The target was a response regulator from Aggregatilinea.

Target sequence: MPKILVVEDDGDLLYLYGTVLTRRGYGIEPVKRSADALLHLTNEPFDLIILDIGMPDISGLRILEFTHGDARLKQIPVIVVSANEQNASSARAWGVQHFFVKPVKMQDLVTLVDRLLQSSGGETGQT

Starting nanobody (VHH), numbered sequentially along the chain: DVQLQASGGGSVQAGGSLRLSCVASQNVFSIAYMGWYRQVPGSQRERVALIGEDYTDLAGSVEGRFTISRDNAKNSIYLQMNNLKPEDSAVYYCRARYKGSYWGQGTQVTVSS

In silico complex, binder last:
């Protein structure tokens, strides 16, 4: 079961992401703070990171710096979500290839997640 | 920055219906996630319903009885509450997530048996 780290400081948005992605059959590790996200990344494997870079502190960029600087972690695809499209340049500087400007249609997010994760799994024919 | 005005509360007998409305002071269609919450005195606010761009979610206690909807042209969300029960009595608040978190004034819902 693919496991997704979801970093978002707003509890209701984090709940929405969790609900939608769990219904797609993914494991979710919801995290509100970048320090907790870094701890999880150090201690357990993930197949995808969803990161809201518009959080109140600068820690969203710190997560990108951390993953980009680690040979294991930089292989993990990252989806950045932000209210501010100007953050796309900052995200690209850290190797992020997938960027959404809020509001994100959950269907568009799910479609991208499925494409990034199901190409490695290939077993979506079950009921 | 964003002001929310909630309305539509009132008194109703059990089994009745109410429709709450929440209007935002500015166009928040592009980045708003909105919701309804309720609070009984002495308790924490509990999440009742959330609405995003293409997704809705209802708390288990109200699923099948409440419906959340959105009218982007009017900057508004609604909570249709059917088959109301005395345990639904609370002050209802709307919330918008738009660069920050904004709360409306409460509207009282009172359900008598």
């Amino acid at each position: 079961m693919p496991k997704i780290l979801v970093v978002e400081d707003d509890g209701d948005l984090l709940y929405l992401y969790g609900t939608v992605l769990t219904r797609r059959g993914y494991g979710i590790e919801p995290v509100k703070r970048s320090a907790d996200a870094l701890l999880h990344l150090t201690n357990e494997p993930f197949d995808l990171i969803i990161l809201d870079i518009g959080m109140p502190d600068i820690s969203g960029l710190r997560i990108l710096e951390f993953t980009h600087g680690d040979a294991r972690l930089k292989q993990i695809p990252v989806i950045v979500v932000s209210a501010n499209e100007q953050n796309a340049s900052s995200a690209r500087a850290w190797g992020v290839q997938h960027f959404f400007v809020k509001p994100v249609k959950m269907q568009d997010l799910v479609t991208l997640v499925d494409r990034l994760l199901q190409s490695s799994g290939g077993e979506t024919g079950q009921t | 920055d964003v002001q929310l005005q909630a309305s539509g509360g009132g008194s109703v007998q059990a089994g009745g219906s109410l429709r709450l409305s929440c209007v935002a002071s500015q166009n928040v269609f592009s980045i708003a996630y909105m919701g309804w919450y309720r609070q009984v005195p002495g308790s924490q606010r509990e999440r009742v319903a959330l609405i995003g761009e293409d997704y809705t979610d209802l708390a288990g206690s109200v699923e099948g009885r409440f419906t959340i909807s959105r009218d982007n042209a009017k900057n508004s969300i609604y909570l249709q509450m059917n088959n109301l029960k005395p345990e639904d009595s609370a002050v209802y608040y709307c919330r918008a997530r738009y660069k920050g978190s904004y709360w409306g004034q409460g509207t009282q819902v009172t359900v008598s048996s």

None of these binders was made or assayed, and all structures and binding effects are predictions.

## Asp54Leu

In CDR2 of the starting design, the first reference, Asp54 lay against target Lys105 and Met106 and hydrogen-bonded to the backbone of Met106 and Gln107. The leucine mutant was a poorer predicted binder and could not be placed reliably on the target. Leucine's side chain cannot accept hydrogen bonds, which probably cost it this anchor.

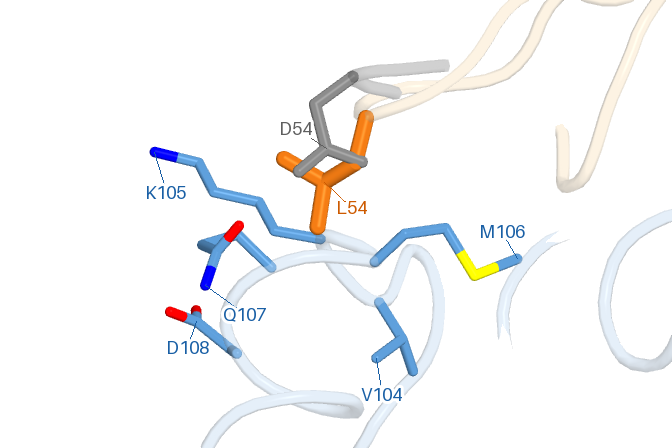
Asp54Leu overlaid on the reference pose near Lys105, Met106 and Gln107, with the old side chain gray, the new one orange and target residues blue. Only one of the repeated predictions is pictured each time, with dashes for its possible hydrogen bonds; the description keeps to bonds found in a majority of the models.

## Phe29Ile + Glu53Phe

Phe29 in CDR1 grazed target Pro103, and Glu53 in CDR2 rested on Lys105. Predicted affinity was essentially unchanged, and the reference stood. Ile29 made no lasting contact, while Phe53 still met Lys105, suggesting that this contact needed no negative charge.

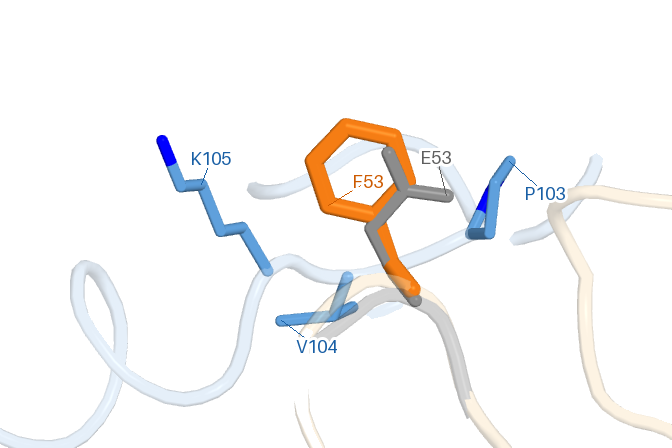
Glu53Phe beside target Pro103 and Lys105.

## Tyr55Asp

Tyr55 in CDR2 covered target Leu16, Val20 and Met106 and hydrogen-bonded to Arg23. The mutant ranked worse, and its binding mode was uncertain. Aspartate might complement arginine, but was probably too short and polar for the surrounding hydrophobic patch.

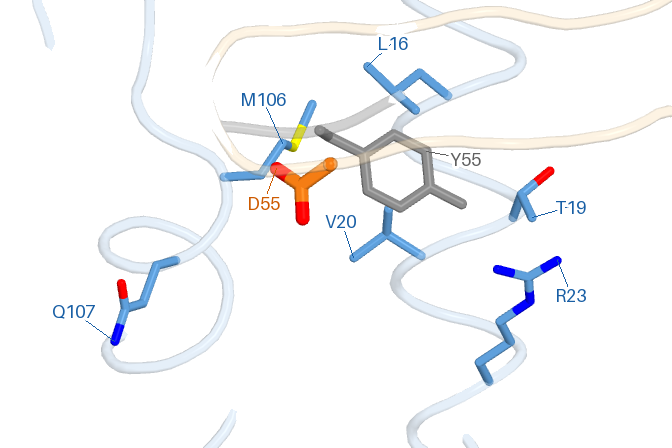
Tyr55Asp among target Leu16, Val20, Arg23 and Met106.

## Arg97Lys

Arg97 in CDR3 formed salt bridges with target Asp9 and Asp10. With lysine, predicted affinity increased, and the mutant became the reference. Lys97 kept a positive charge against Asp10 but formed neither salt bridge, so the contacts did not explain the gain.

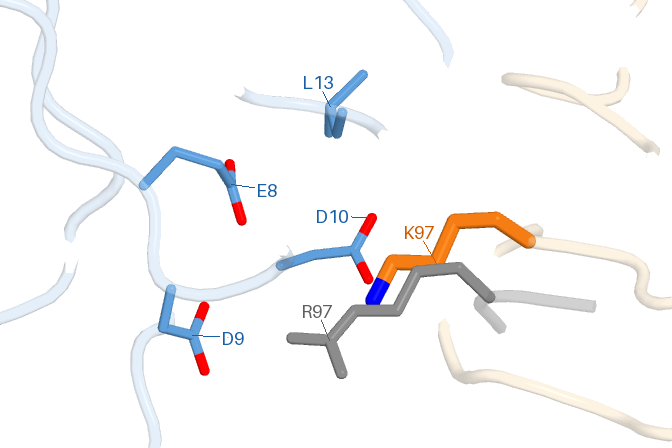
Arg97Lys near target Asp9 and Asp10.

## Ile31Val + Leu50Gln + Tyr55Lys + Tyr98Thr

Ile31 (CDR1) and Tyr98 (CDR3) brushed target Pro103. Leu50 (CDR2) lay on Tyr15 and Leu16, and Tyr55 on Leu16, Val20 and Arg23. The mutant was predicted to bind far worse, with no dependable pose. No substitution was isolated, but polar groups over the hydrophobic helix face and a lysine near Arg23 were plausible liabilities.

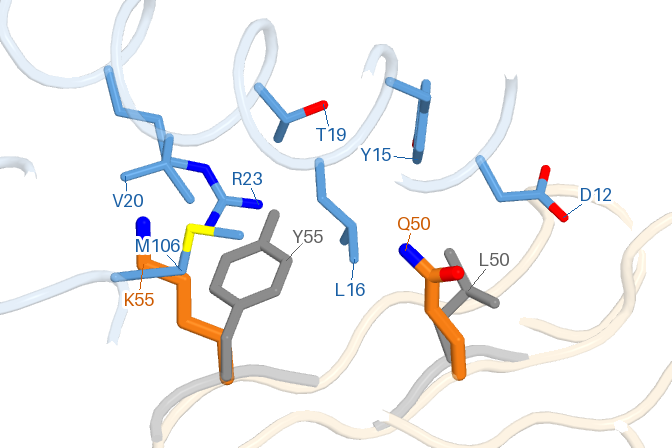
Tyr55Lys and Leu50Gln overlaid on the reference pose near target Tyr15, Leu16, Val20 and Arg23.

## Asp54Trp + Tyr55Arg

Together, Asp54 and Tyr55 hydrogen-bonded to the target's Met106–Gln107 backbone and to Arg23. Predicted affinity decreased sharply, and the complex was poorly defined. Tryptophan could not mimic a small carboxylate, and the new arginine may have been repelled by Arg23.

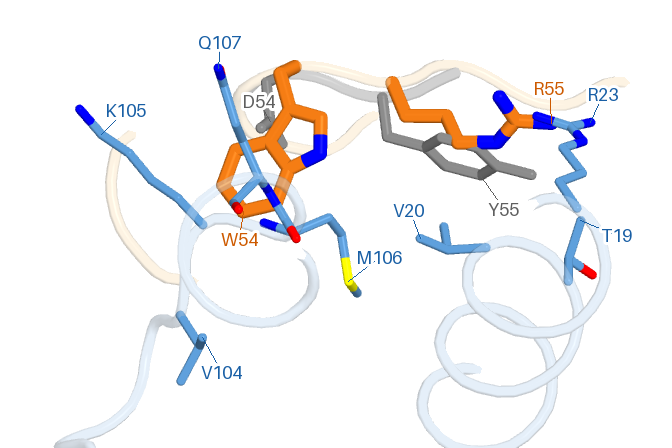
Tyr55Arg and Asp54Trp overlaid on the reference pose near target Arg23, Met106 and Gln107.

## Tyr33Ser + Asp54Thr

Tyr33 in CDR1 hydrogen-bonded to target Asp10 and contacted Asp12, Leu13 and Leu16, while Asp54 held its backbone site. This mutant ranked much worse and lacked a convincing pose. Serine presumably left the leucines uncovered, although the loss of Asp54 could alone have accounted for the result.

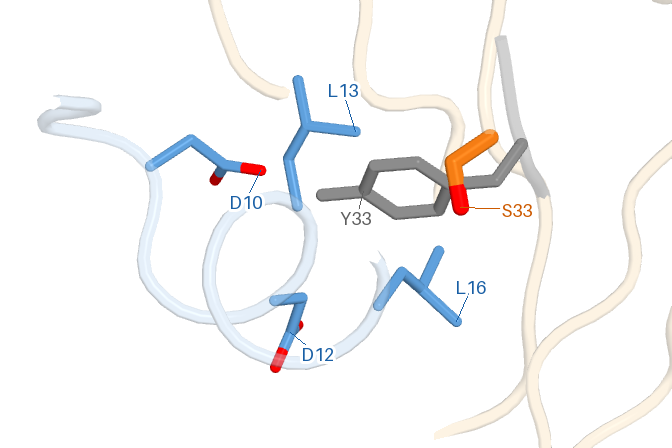
Tyr33Ser overlaid on the reference pose near target Asp10, Asp12, Leu13 and Leu16.

## Ala32Asp

Ala32 in CDR1 made only glancing contact with target Pro103. The aspartate mutant was a better predicted binder and replaced the reference. Asp32 formed a salt bridge with Lys102, and binder Tyr33 settled against Asp10. Pairing a previously unused target charge was the likely benefit.

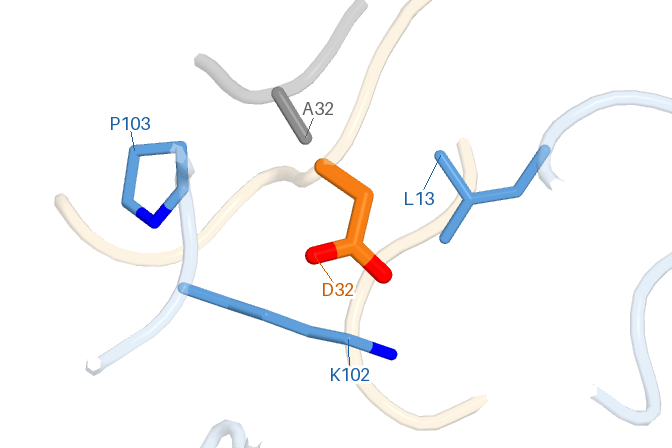
Ala32Asp near target Leu13, Lys102 and Pro103.

## Ile31Phe + Tyr33Phe + Asp54Glu + Asp57Val

Ile31 skimmed target Pro103, Tyr33 spanned Asp10 to Leu16, Asp54 bound the Met106–Gln107 backbone, and Asp57 in CDR2 hydrogen-bonded to Tyr15 and touched Leu16. Predicted affinity decreased. Phe31 remained peripheral, Phe33 lost Asp10, Val57 met Tyr15 and Thr19, and Glu53 left Pro103. Glu54 only grazed Gln107, suggesting that the longer acid fitted the backbone site poorly, though its effect was not isolated.

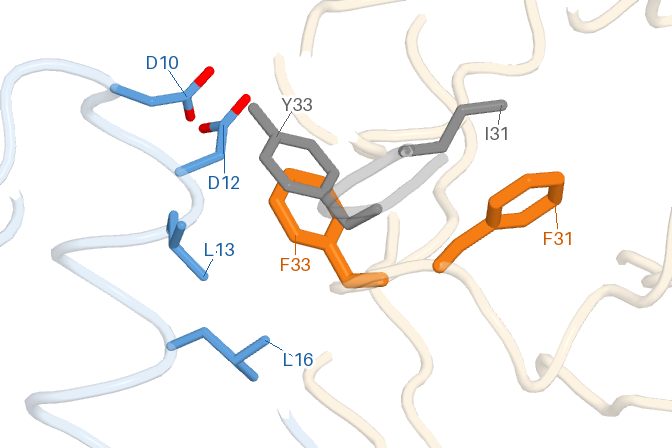
Tyr33Phe and Ile31Phe, with target Asp10, Asp12, Leu13 and Leu16.

## Glu53Trp

Glu53 lay against target Pro103 and Lys105. The mutant ranked about level with the reference, which was retained. Tryptophan touched the same residues, so the position seemed to accept bulk without profiting from it.

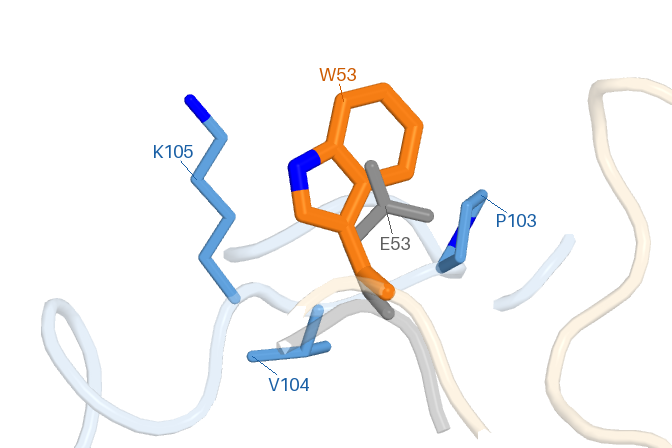
Glu53Trp beside target Pro103 and Lys105.

## Asp54Gln

Asp54 still contacted target Lys105 and bonded to the Met106–Gln107 backbone. Glutamine gave a far poorer predicted binder with no reliable placement. Hydrogen-bonding capacity alone was apparently insufficient, and the site probably required aspartate's short reach together with its charge.

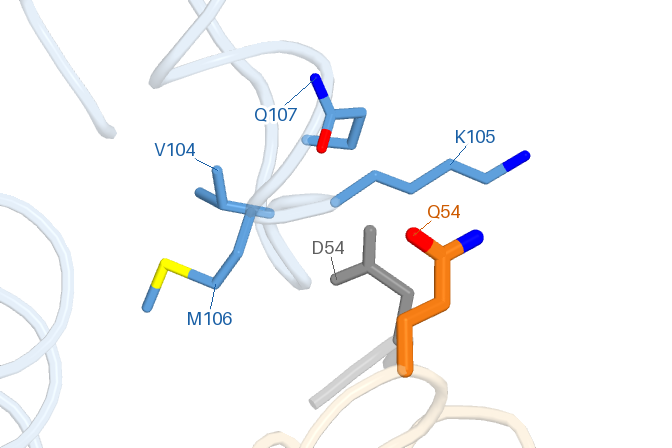
Asp54Gln overlaid on the reference pose near target Lys105, Met106 and Gln107.

## Ile31Phe

Ile31 sat at the interface rim, just reaching target Pro103. This substitution alone was predicted to improve binding and entered the reference. Phe31 was equally peripheral, and binder Glu53 lost contact with Pro103, so the contacts offered no explanation.

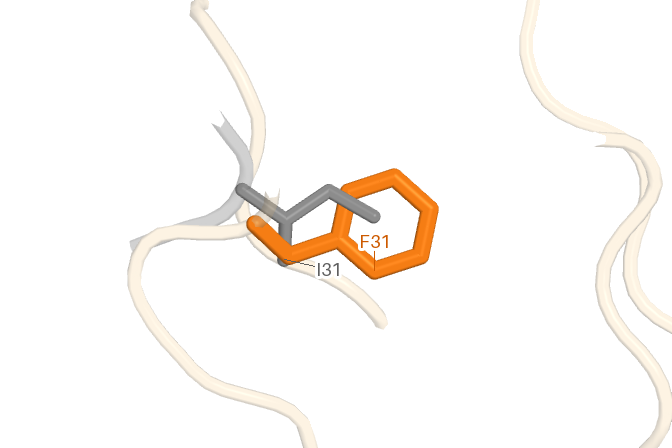
Ile31Phe, with no target residue near enough to be drawn.

## Val28Ile + Tyr33Phe

Val28 in CDR1 had no persistent target contact, whereas Tyr33 lay across Asp10, Asp12, Leu13 and Leu16 and hydrogen-bonded to Asp10. The mutant ranked better and became the reference. Ile28 stayed off the target, and Phe33 kept the packing without the hydrogen bond. The ring thus appeared to matter more than the hydroxyl, although neither substitution could be credited separately.

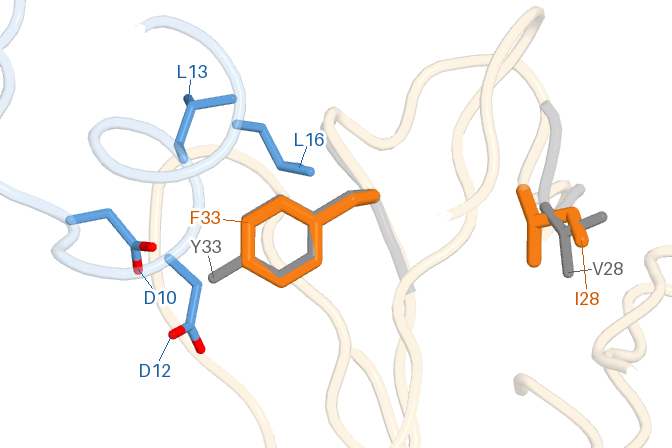
Tyr33Phe and Val28Ile, with target Asp10, Asp12, Leu13 and Leu16.

## Phe29Ser + Ser30Trp + Gly52Ala + Asp57Val

Phe29 and Ser30 in CDR1 brushed target Pro103, Gly52 in CDR2 made no stable contact, and Asp57 hydrogen-bonded to Tyr15. Predicted affinity increased, and all four substitutions were carried forward.

Ser29 and Trp30 remained marginal and Ala52 stayed off the target, while Val57 rested on Tyr15 and Thr19. Elsewhere, Leu50 reached target Asp12, Tyr55 exchanged Leu16 for Thr19, and Lys97 formed a salt bridge with Asp10. Nonpolar packing along the helix may have helped, but the contributions were inseparable. Phe31, Phe33 and Val57 had now all appeared in improved mutants, implicating Asp54Glu in their earlier joint decline.

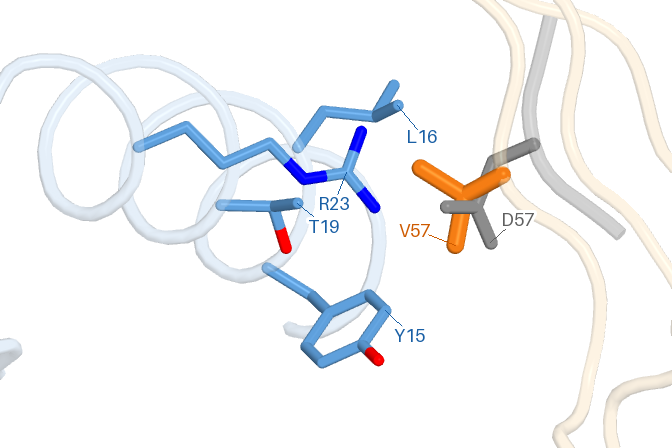
Asp57Val near target Tyr15, Leu16 and Thr19.

## Asp54Asn + Tyr55His

Asp54 held the target's Met106–Gln107 backbone, and Tyr55 contacted Thr19, Val20, Arg23 and Met106. Despite its conservative appearance, the mutant was predicted to bind much worse. Asn54 disengaged, and His55 retained only Val20 and Met106. The backbone of binder Thr56 bonded to Arg23, but Asp32 lost its salt bridge to Lys102. A neutral amide and a smaller ring probably weakened neighboring anchors together.

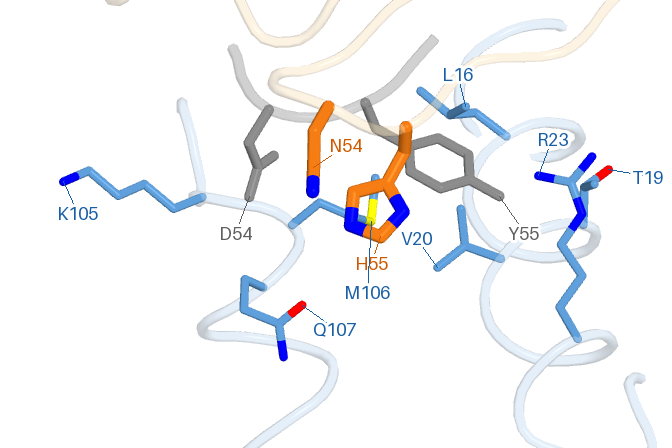
Tyr55His and Asp54Asn near target Val20, Arg23, Met106 and Gln107.

## Phe33Val + Glu53Asp + Asp54Tyr + Lys97Glu

Phe33 covered target Asp10, Asp12, Leu13 and Leu16, Glu53 touched Lys105, Asp54 occupied its backbone site, and Lys97 paired with Asp10. The combination was a poorer predicted binder and was discarded.

Val33 reached only Leu13, Tyr54 disengaged, and Glu97 placed a negative charge beside Asp10. Asp53 took over a hydrogen bond to the Met106 backbone, Ala52 met Leu16, and Tyr55 moved from Thr19 toward Gln107 and Val110, while Asp32 left Leu13. The new contacts apparently did not offset the lost packing and charge repulsion.

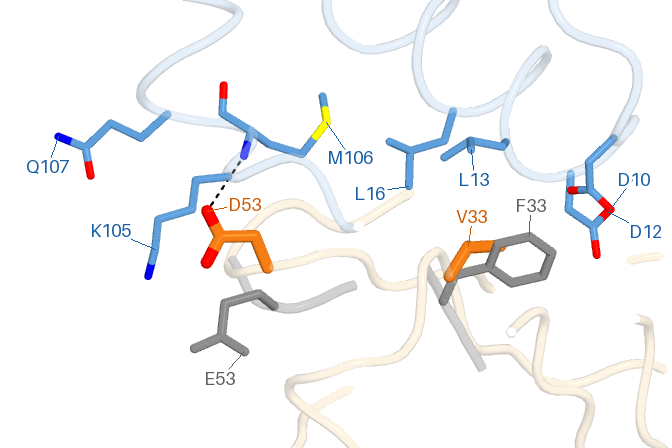
Phe33Val and Glu53Asp near target Asp10, Leu13, Leu16 and Met106.

## The final design and the target's preferences

The best design carried Val28Ile + Phe29Ser + Ser30Trp + Ile31Phe + Ala32Asp + Tyr33Phe + Gly52Ala + Asp57Val + Arg97Lys. It was predicted to bind far better than the starting nanobody, through a confidently modelled interface.

Final sequence: DVQLQASGGGSVQAGGSLRLSCVASQNISWFDFMGWYRQVPGSQRERVALIAEDYTVLAGSVEGRFTISRDNAKNSIYLQMNNLKPEDSAVYYCRAKYKGSYWGQGTQVTVSS

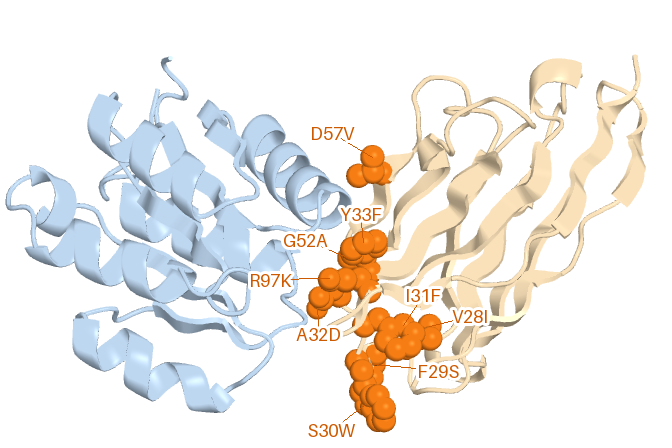
The final complex, with the target pale blue, the binder pale orange and side chains differing from the start shown as orange spheres.

The predictions favored aspartate at binder position 54, against the target's Met106–Gln107 backbone, and tyrosine at 55, between Val20, Met106 and Arg23. Every mutant that altered either ranked worse. Along the target helix, they favored an aromatic ring at 33 over Leu13 and Leu16, with nonpolar Leu50 and Val57 alongside, though these preferences rested on combined substitutions.

Complementary charges completed the interface: Asp32 faced target Lys102, while Lys97, Arg95 and framework Arg47 faced the acidic Asp10 and Asp12. Arg95, Arg47 and framework Tyr37, which hydrogen-bonded to Asp12, were never varied. Position 53 tolerated aromatic side chains, and phenylalanine was preferred to isoleucine at 31 for no evident reason. The predictions argued against even conservative replacement of Asp54, against charged or smaller residues at 55, and, more tentatively, against small side chains at 33, a polar one at 50 or an acid at 97.